Biochemist: Covering a protein surface means stripping water from it, and this site mixes greasy side chains with charges and polar backbone. How does an antibody pay that cost? The target is a glutamine amidotransferase-related protein from Caballeronia, possibly a single domain.

Target: MPGGADMTRVAGQIEAARFGWLASIPVVGLCLGMQSMATAIARLALKSEEIGIKEAKPDARVASFEPIHVGKDGVLLHRSGLRPISLVPGSRIAAMLGAQASILCNHRYRLSPALEAPLATLGVTVSAHDETGSIADAIEADKHPFFAGMQGHPELSSRDGAPHPLLIAFLDAAAHRS

Starting antibody Fv: VH: QVQLVQSGAEVKKPGSSVKVSCKASGGSLGESYVSWVRQAPGQGLEWMGWIFPVFQHTNYAQKFQGRVIITADESSNTAYMELNSLKSEDTAVYYCAKEEEEYDDDSGLYHRTYLDIWGQGTMVTVSS VL: DIVLTQTPLSLPVSLGDQASISCRSSQSLLRSGNFFVLHWYLQKPGQSPKLLIYKSSYRASGVPDRFSGSGSGTDFTLKISRVEAEDLGVYFCSQNYNALHATFGAGTKLELK

A model of the two together, with the target as the first chain:
């Protein structure tokens, strides 16, 4: 699933992620794509359509993604630039990238920490964090052919035109789809 | 600032059921889960399960699956734990507890703690 | 299930002593390169447990700095630099590594000699 700032496509991305999950079809998401994947799984786990990405749907009853921090003047913290991340040992993403990596960030919203447990009921876990552990930077599934996403743009921070290991793994999973 | 107040002590016979309430004040039970933990006399703590109150979504420890029912009533800001088919081994203090967010000076962000706000406990005695 | 083993089960002290309590996990509790999903509680007689340390080393609000947590992987330690009377009680470690299910150690009773 594509990343980007086009909030008008979020509802469609969430439904595409839900369909790929239910149909056991490989899914990959970057940035807003990862947020849409996590939102789809949270809706399934909690059996509610009232969960939404606050940036795209400010009136969502329950935020799947919430501001990282709101300053006193109402200005949102903007996590931008190349940022180090820590990957969970034994995760799929750690096998691809090692224990430490960097991503190119451009976001103001993070996975609501309260939703990590609901996601885990469906086997979707947070597999990377920022240096503090407060921001989820990757999610993945343990019992799906391929369901993985990252908050940042690894392909933008490495080499232009060269496939990132996450995308290669997705294409391999798509080629072997049963 | 959130406080959890539980219902009073109960004495029950084997084979019966108990339902313990946990009312929140100073804040909503909200978008986080509420856990139930018990402690038999002189024993350690044993996690029983949790509920995500807004959506009534539950997750139970395997030991209690089929005997425990955790519910919540958002309008009364109250969670409930019902334990069925009581045995003498179920004699314990039953606690409700929830996460809280703590501000971390080092990162400048709020971190989700673990089971930070606890009710006062409810003694349930199962005896003939 | 992840088993937490606490040692010692009883720790007699005098006021002003340094105390150290161990918790060993049956598997690694590392979530990322900089935190572990292990927490410490104090339960005084007749009271509910009180959170002291979360994520191995972060002090909860209102907890005095004489309490510190450390450790990595499977081995964790709670230290009290100078025991005060209000510190007496039972200490539990707890984990919620997979975010679904929590377990607790058996407890360590900190008591006067």

Structural biologist: All structures and outcomes here are computed, so experiments might disagree. H: and L: mark the antibody's heavy and light chains, numbered sequentially, and unprefixed residues belong to the target. Each variant is compared with the template, the best design so far. The starting antibody has no reliable docking position.

Biochemist: What does H:Y110P do in CDR-H3?

Structural biologist: It brings a predicted gain and becomes the template. The antibody now settles into place, with H:Pro110 against Ile68, Arg110, Ser134 and Ile135, and backbone hydrogen bonds to Thr132 and Ser134. Proline restricts its own backbone, so it may hold the loop in a shape that fits.

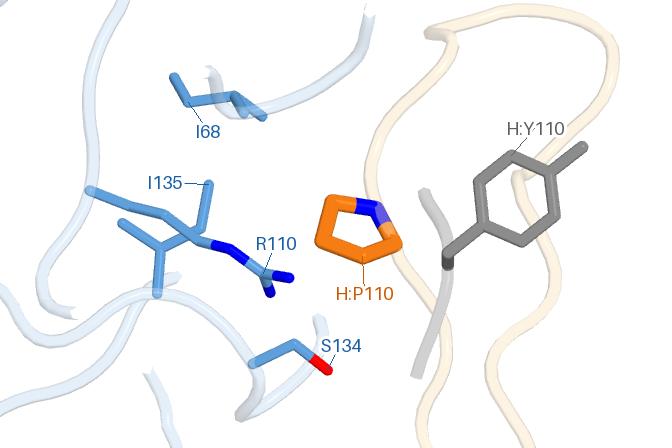
H:Y110P near Ile68, Arg110, Ser134 and Ile135, with the old side chain gray (overlaid on the new pose), the new one orange and target residues blue. Here and below, any dashes link polar atoms that lie close in one sampled model; some don't hold up in repeat predictions, and the text doesn't count them.

Biochemist: And H:R112L, in the same loop?

Structural biologist: The prediction is essentially unchanged, so the template stays. H:Arg112 rests on Pro113 and makes a backbone hydrogen bond to Ser134, whereas leucine only grazes both. A new salt bridge from H:Glu74 to Arg61 and packing of H:Leu109 on Leu77 may compensate.

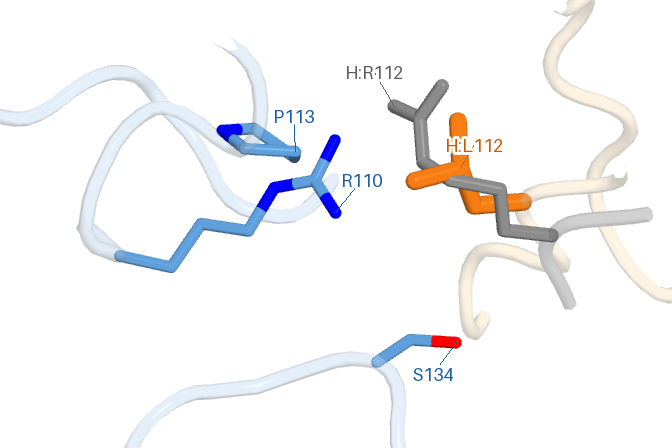
H:R112L beside Arg110, Pro113 and Ser134.

Biochemist: What about an aromatic there, H:R112Y?

Structural biologist: That is a large predicted loss. The Pro113 and Ser134 contacts give way to an uncertain placement of the whole antibody. Since leucine is tolerated, losing the charge is an unlikely explanation; the rigid ring may fit poorly.

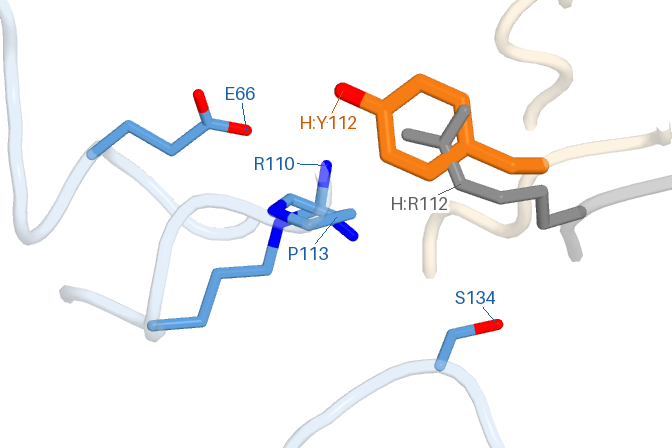
H:R112Y with Glu66, Arg110, Pro113 and Ser134.

Biochemist: How does L:S32L fare in CDR-L1?

Structural biologist: The predicted loss is again large. L:Ser32 nestles against Ser86, Leu87 and Val88 and hydrogen-bonds to His129. With leucine, no convincing complex forms, perhaps because it is bulkier and its side chain cannot hydrogen-bond.

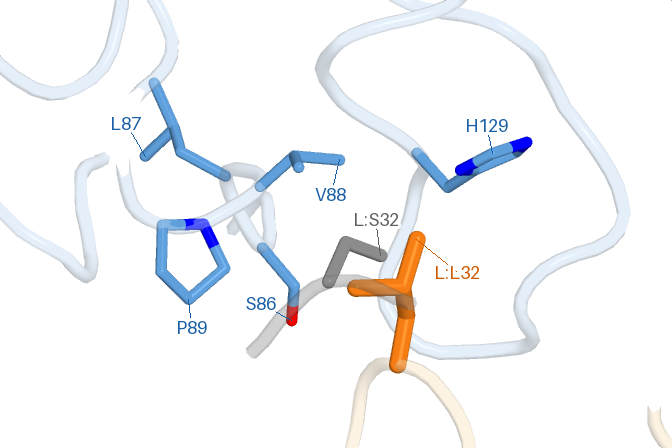
L:S32L near Ser86, Leu87, Val88 and His129.

Biochemist: And its neighbour, with L:G33D?

Structural biologist: A loss is predicted. L:Gly33 hydrogen-bonds to Leu87, backbone to backbone, while aspartate lies against His129 and Gly133 instead. The salt bridge from L:Arg31 to Glu116 disappears, as does packing of L:Leu30 on Pro89 and H:Trp50 on Ala117. Glycine probably permits a close approach that aspartate disrupts.

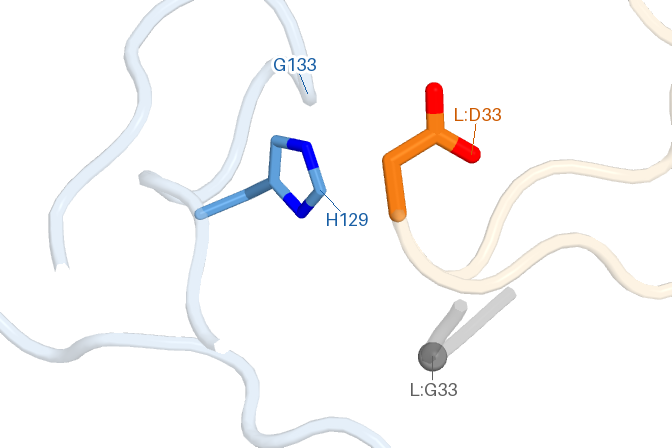
L:G33D beside His129 and Gly133, with the old binder overlaid on the new pose.

Biochemist: What happens with H:S107R + L:F35Y + L:L100I?

Structural biologist: Together they make no appreciable predicted difference, and none is kept. In CDR-H3, arginine reaches Thr132 where serine only brushes Leu77. In CDR-L1, phenylalanine covers Glu131, Thr132 and Gly133, but tyrosine retains only Gly133. In CDR-L3, isoleucine trades leucine's packing on Ala117 for a glancing touch on Ala120. Opposing effects may cancel.

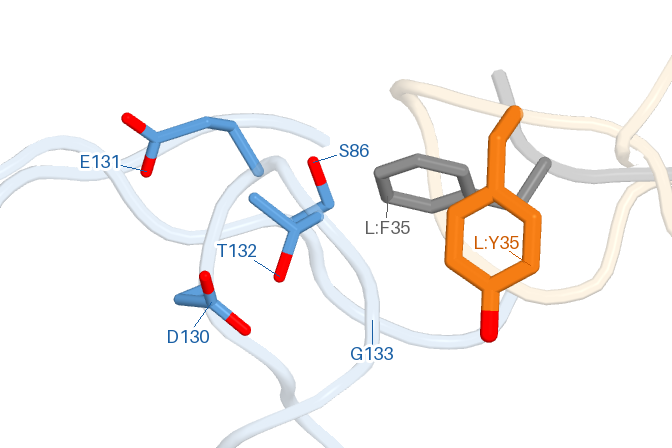
L:F35Y near Glu131, Thr132 and Gly133.

Biochemist: Back in CDR-H3, what about H:R112S?

Structural biologist: It gives a predicted loss. Arginine's hold on Pro113 and Ser134 goes, and the docking becomes unreliable. Taken with leucine and tyrosine, this suggests that the position needs some aliphatic length, which serine lacks.

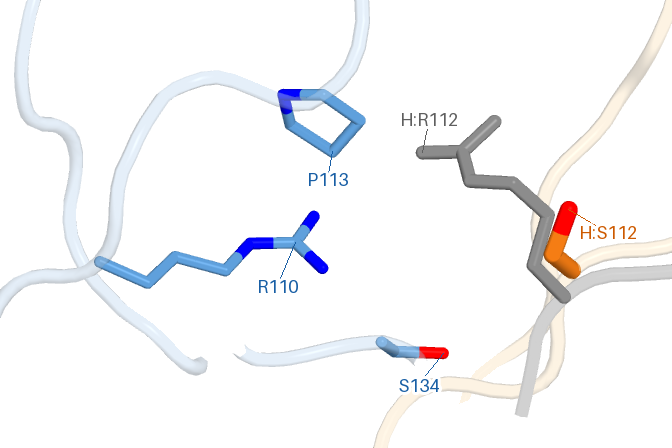
H:R112S with Arg110, Pro113 and Ser134.

Biochemist: How about H:H57D in CDR-H2?

Structural biologist: The models predict a large loss. H:His57 leans on Leu46 and Pro118, both in helices, and with aspartate the antibody finds no dependable position. A carboxylate is presumably costly to strip of water against these nonpolar residues.

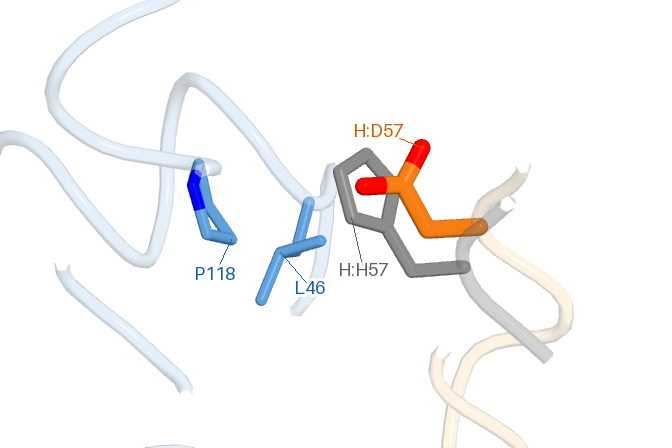
H:H57D near Leu46 and Pro118.

Biochemist: What does L:F35I do?

Structural biologist: This one is a predicted gain and joins H:Y110P in the template. Isoleucine keeps Thr132 and Gly133 but gives up phenylalanine's contact with Glu131, while H:Glu31 comes near the like-charged Glu66. A smaller side chain may suit this loop, though the contacts don't explain the gain.

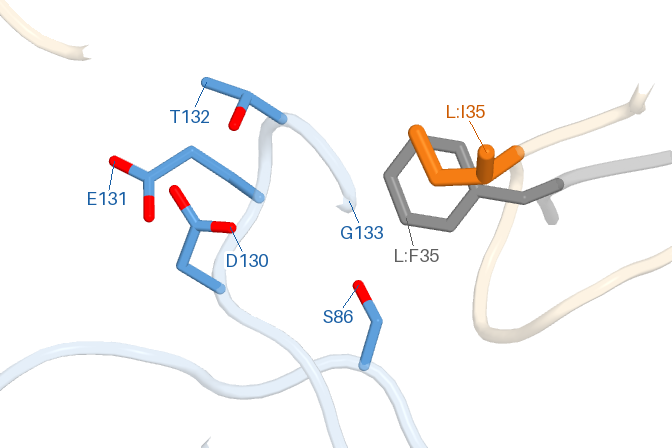
L:F35I beside Glu131, Thr132 and Gly133.

Biochemist: And H:Y33I + H:S107Y + L:I35P?

Structural biologist: The combination yields a predicted loss. In CDR-H1, isoleucine still touches Ala114 but lacks tyrosine's hydrogen bond to its backbone. H:Tyr107 merely skims Leu77, as serine does, and L:Pro35 lets go of Thr132 and Gly133. Extra CDR-H2 packing on Leu46, Leu115 and Thr121 apparently cannot compensate, but no single mutation can be blamed.

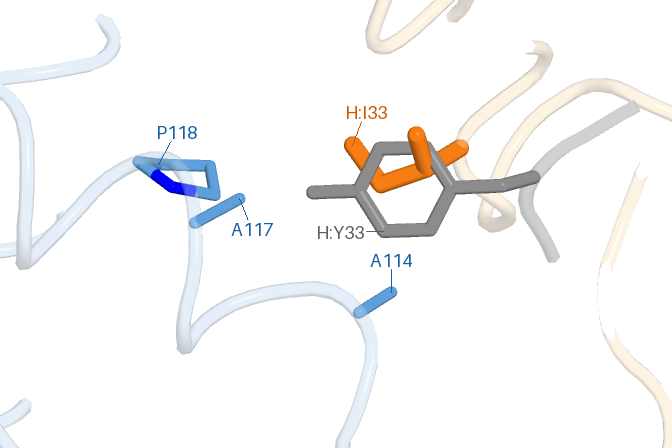
H:Y33I near Ala114, Ala117 and Pro118.

Biochemist: What about H:F55W + H:G108R + L:S32D?

Structural biologist: Here the predicted loss is large, though local contacts change little. In CDR-H2, tryptophan covers Leu46, Ile51 and Val62 as phenylalanine does. In CDR-H3, arginine grazes Leu77, while glycine grazes His69 too. L:Asp32 keeps the His129 hydrogen bond but no longer packs on that residue, and H:Arg112 loses its bond to Ser134. Burying aspartate's charge could be costly, but the mutations' effects can't be separated.

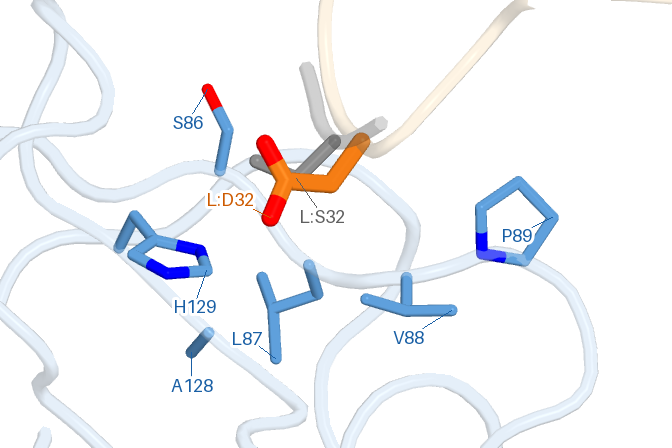
L:S32D with Ser86, Leu87, Val88 and His129.

Biochemist: How does H:P110D compare?

Structural biologist: It comes out as a predicted loss. Aspartate hydrogen-bonds to His69 and, through backbone, to Arg110, but gives up proline's packing on Ile68, Ser134 and Ile135 and its bonds to Thr132 and Ser134. H:Arg112 and L:Lys55 also lose bonds to that target loop. With tyrosine faring worse too, proline's compact, constraining ring seems to matter.

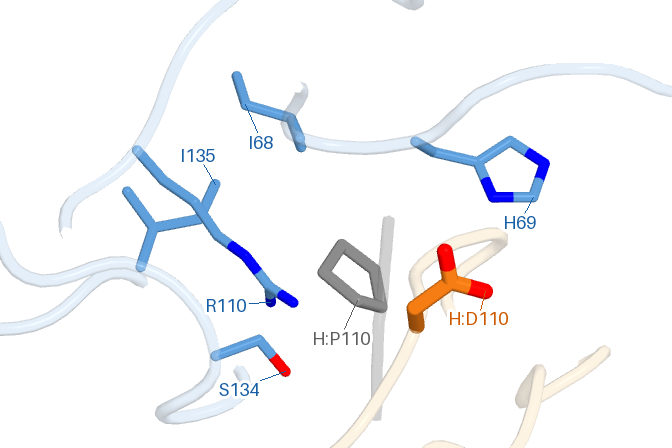
H:P110D among Ile68, His69, Arg110, Ser134 and Ile135.

Biochemist: And H:S107V alone?

Structural biologist: The predicted result is about level, so serine stays. Valine swaps a faint Leu77 contact for packing on Glu131, and H:Leu109 reaches Arg79 and Asp130, but H:Pro110 slips off Ser134 and Ile135. The loop seems to exchange contacts without net benefit.

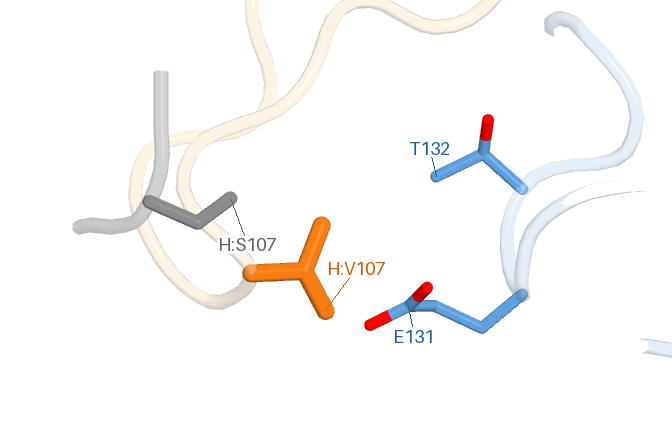
H:S107V near Glu131 and Thr132, with the old binder overlaid on the new pose.

Biochemist: What of H:Y103S, also in CDR-H3?

Structural biologist: A predicted loss follows. Tyrosine packs against His69, while serine makes no lasting contact. H:Gly108 gains a backbone hydrogen bond to His69, but H:Pro110 loses its bond to Thr132 and its packing on Ser134. The aromatic ring may help brace the loop.

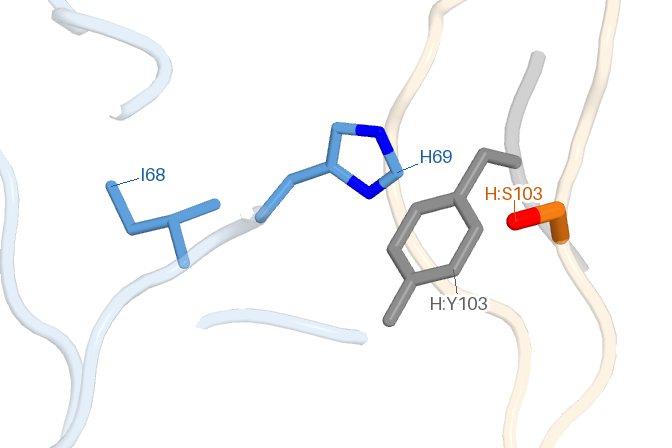
H:Y103S beside Ile68 and His69.

Biochemist: What comes of H:F52L + H:H57F + L:V37Y?

Structural biologist: They give a predicted gain, and all enter the template. In CDR-H2, H:Leu52 keeps phenylalanine's contact with Ala114. H:His57 has no stable contact in the outgoing template, whereas H:Phe57 lies on Leu46, Pro118 and Thr121. In CDR-L1, tyrosine just reaches Gly133, where valine has no steady partner. H:Gly108 also gains a backbone hydrogen bond to His69. Covering a greasy patch with H:Phe57 is a plausible cause, consistent with the aspartate result, but no variant isolates it.

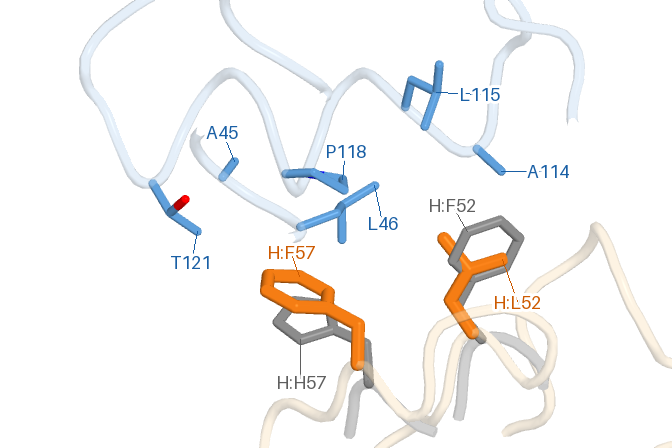
H:H57F and H:F52L near Leu46, Ala114, Pro118 and Thr121.

Biochemist: And H:Y33L in CDR-H1?

Structural biologist: The prediction is a loss. In this template, H:Tyr33 packs on Ala114 and Ala117 and hydrogen-bonds to the backbone of both. Leucine hardly reaches them, and H:Leu52 also leaves Ala114. Like isoleucine earlier, it lacks tyrosine's length and hydroxyl, which probably both count.

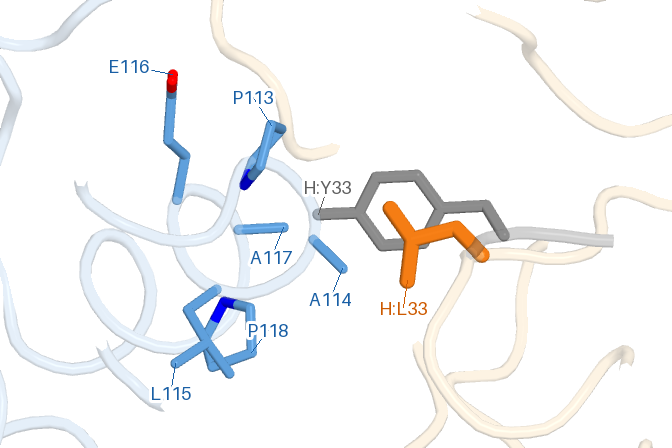
H:Y33L with Ala114, Ala117 and Pro118.

Biochemist: Which design is best overall?

Structural biologist: The template carrying H:F52L + H:H57F + H:Y110P + L:F35I + L:V37Y. It shows a large predicted gain over the start, although its interface is modelled with only moderate confidence.

Final design: VH: QVQLVQSGAEVKKPGSSVKVSCKASGGSLGESYVSWVRQAPGQGLEWMGWILPVFQFTNYAQKFQGRVIITADESSNTAYMELNSLKSEDTAVYYCAKEEEEYDDDSGLPHRTYLDIWGQGTMVTVSS VL: DIVLTQTPLSLPVSLGDQASISCRSSQSLLRSGNIFYLHWYLQKPGQSPKLLIYKSSYRASGVPDRFSGSGSGTDFTLKISRVEAEDLGVYFCSQNYNALHATFGAGTKLELK

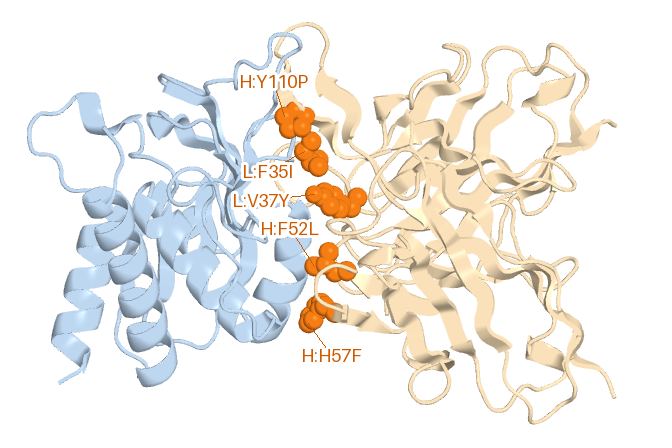
The final complex, with the target pale blue, the binder pale orange and side chains that differ from the start as orange spheres.

Biochemist: So what does this target want from a binder?

Structural biologist: The predictions favor proline at H:110, packed on Ile68 and Arg110 and bonded to the loop at Thr132 and Ser134. Around it, they favor H:Tyr103 on His69, arginine or leucine at H:112, and isoleucine at L:35. On the helical surface, H:Tyr33 supplies packing and hydrogen bonds at Ala114 and Ala117, while H:Phe55 and H:Phe57 cover the nonpolar area around Leu46, though their individual contributions are uncertain. Near Leu87 and His129, small residues are preferred, namely L:Ser32 and L:Gly33. Salt bridges from H:Glu101 to Arg110 and L:Arg31 to Glu116 accompany this packing, while H:107 offers no clear benefit from change.

The predictions argue against aspartate at H:57, H:110 or L:33, leucine at L:32, tyrosine or serine at H:112, and trading the tyrosines at H:33 and H:103 for shorter side chains.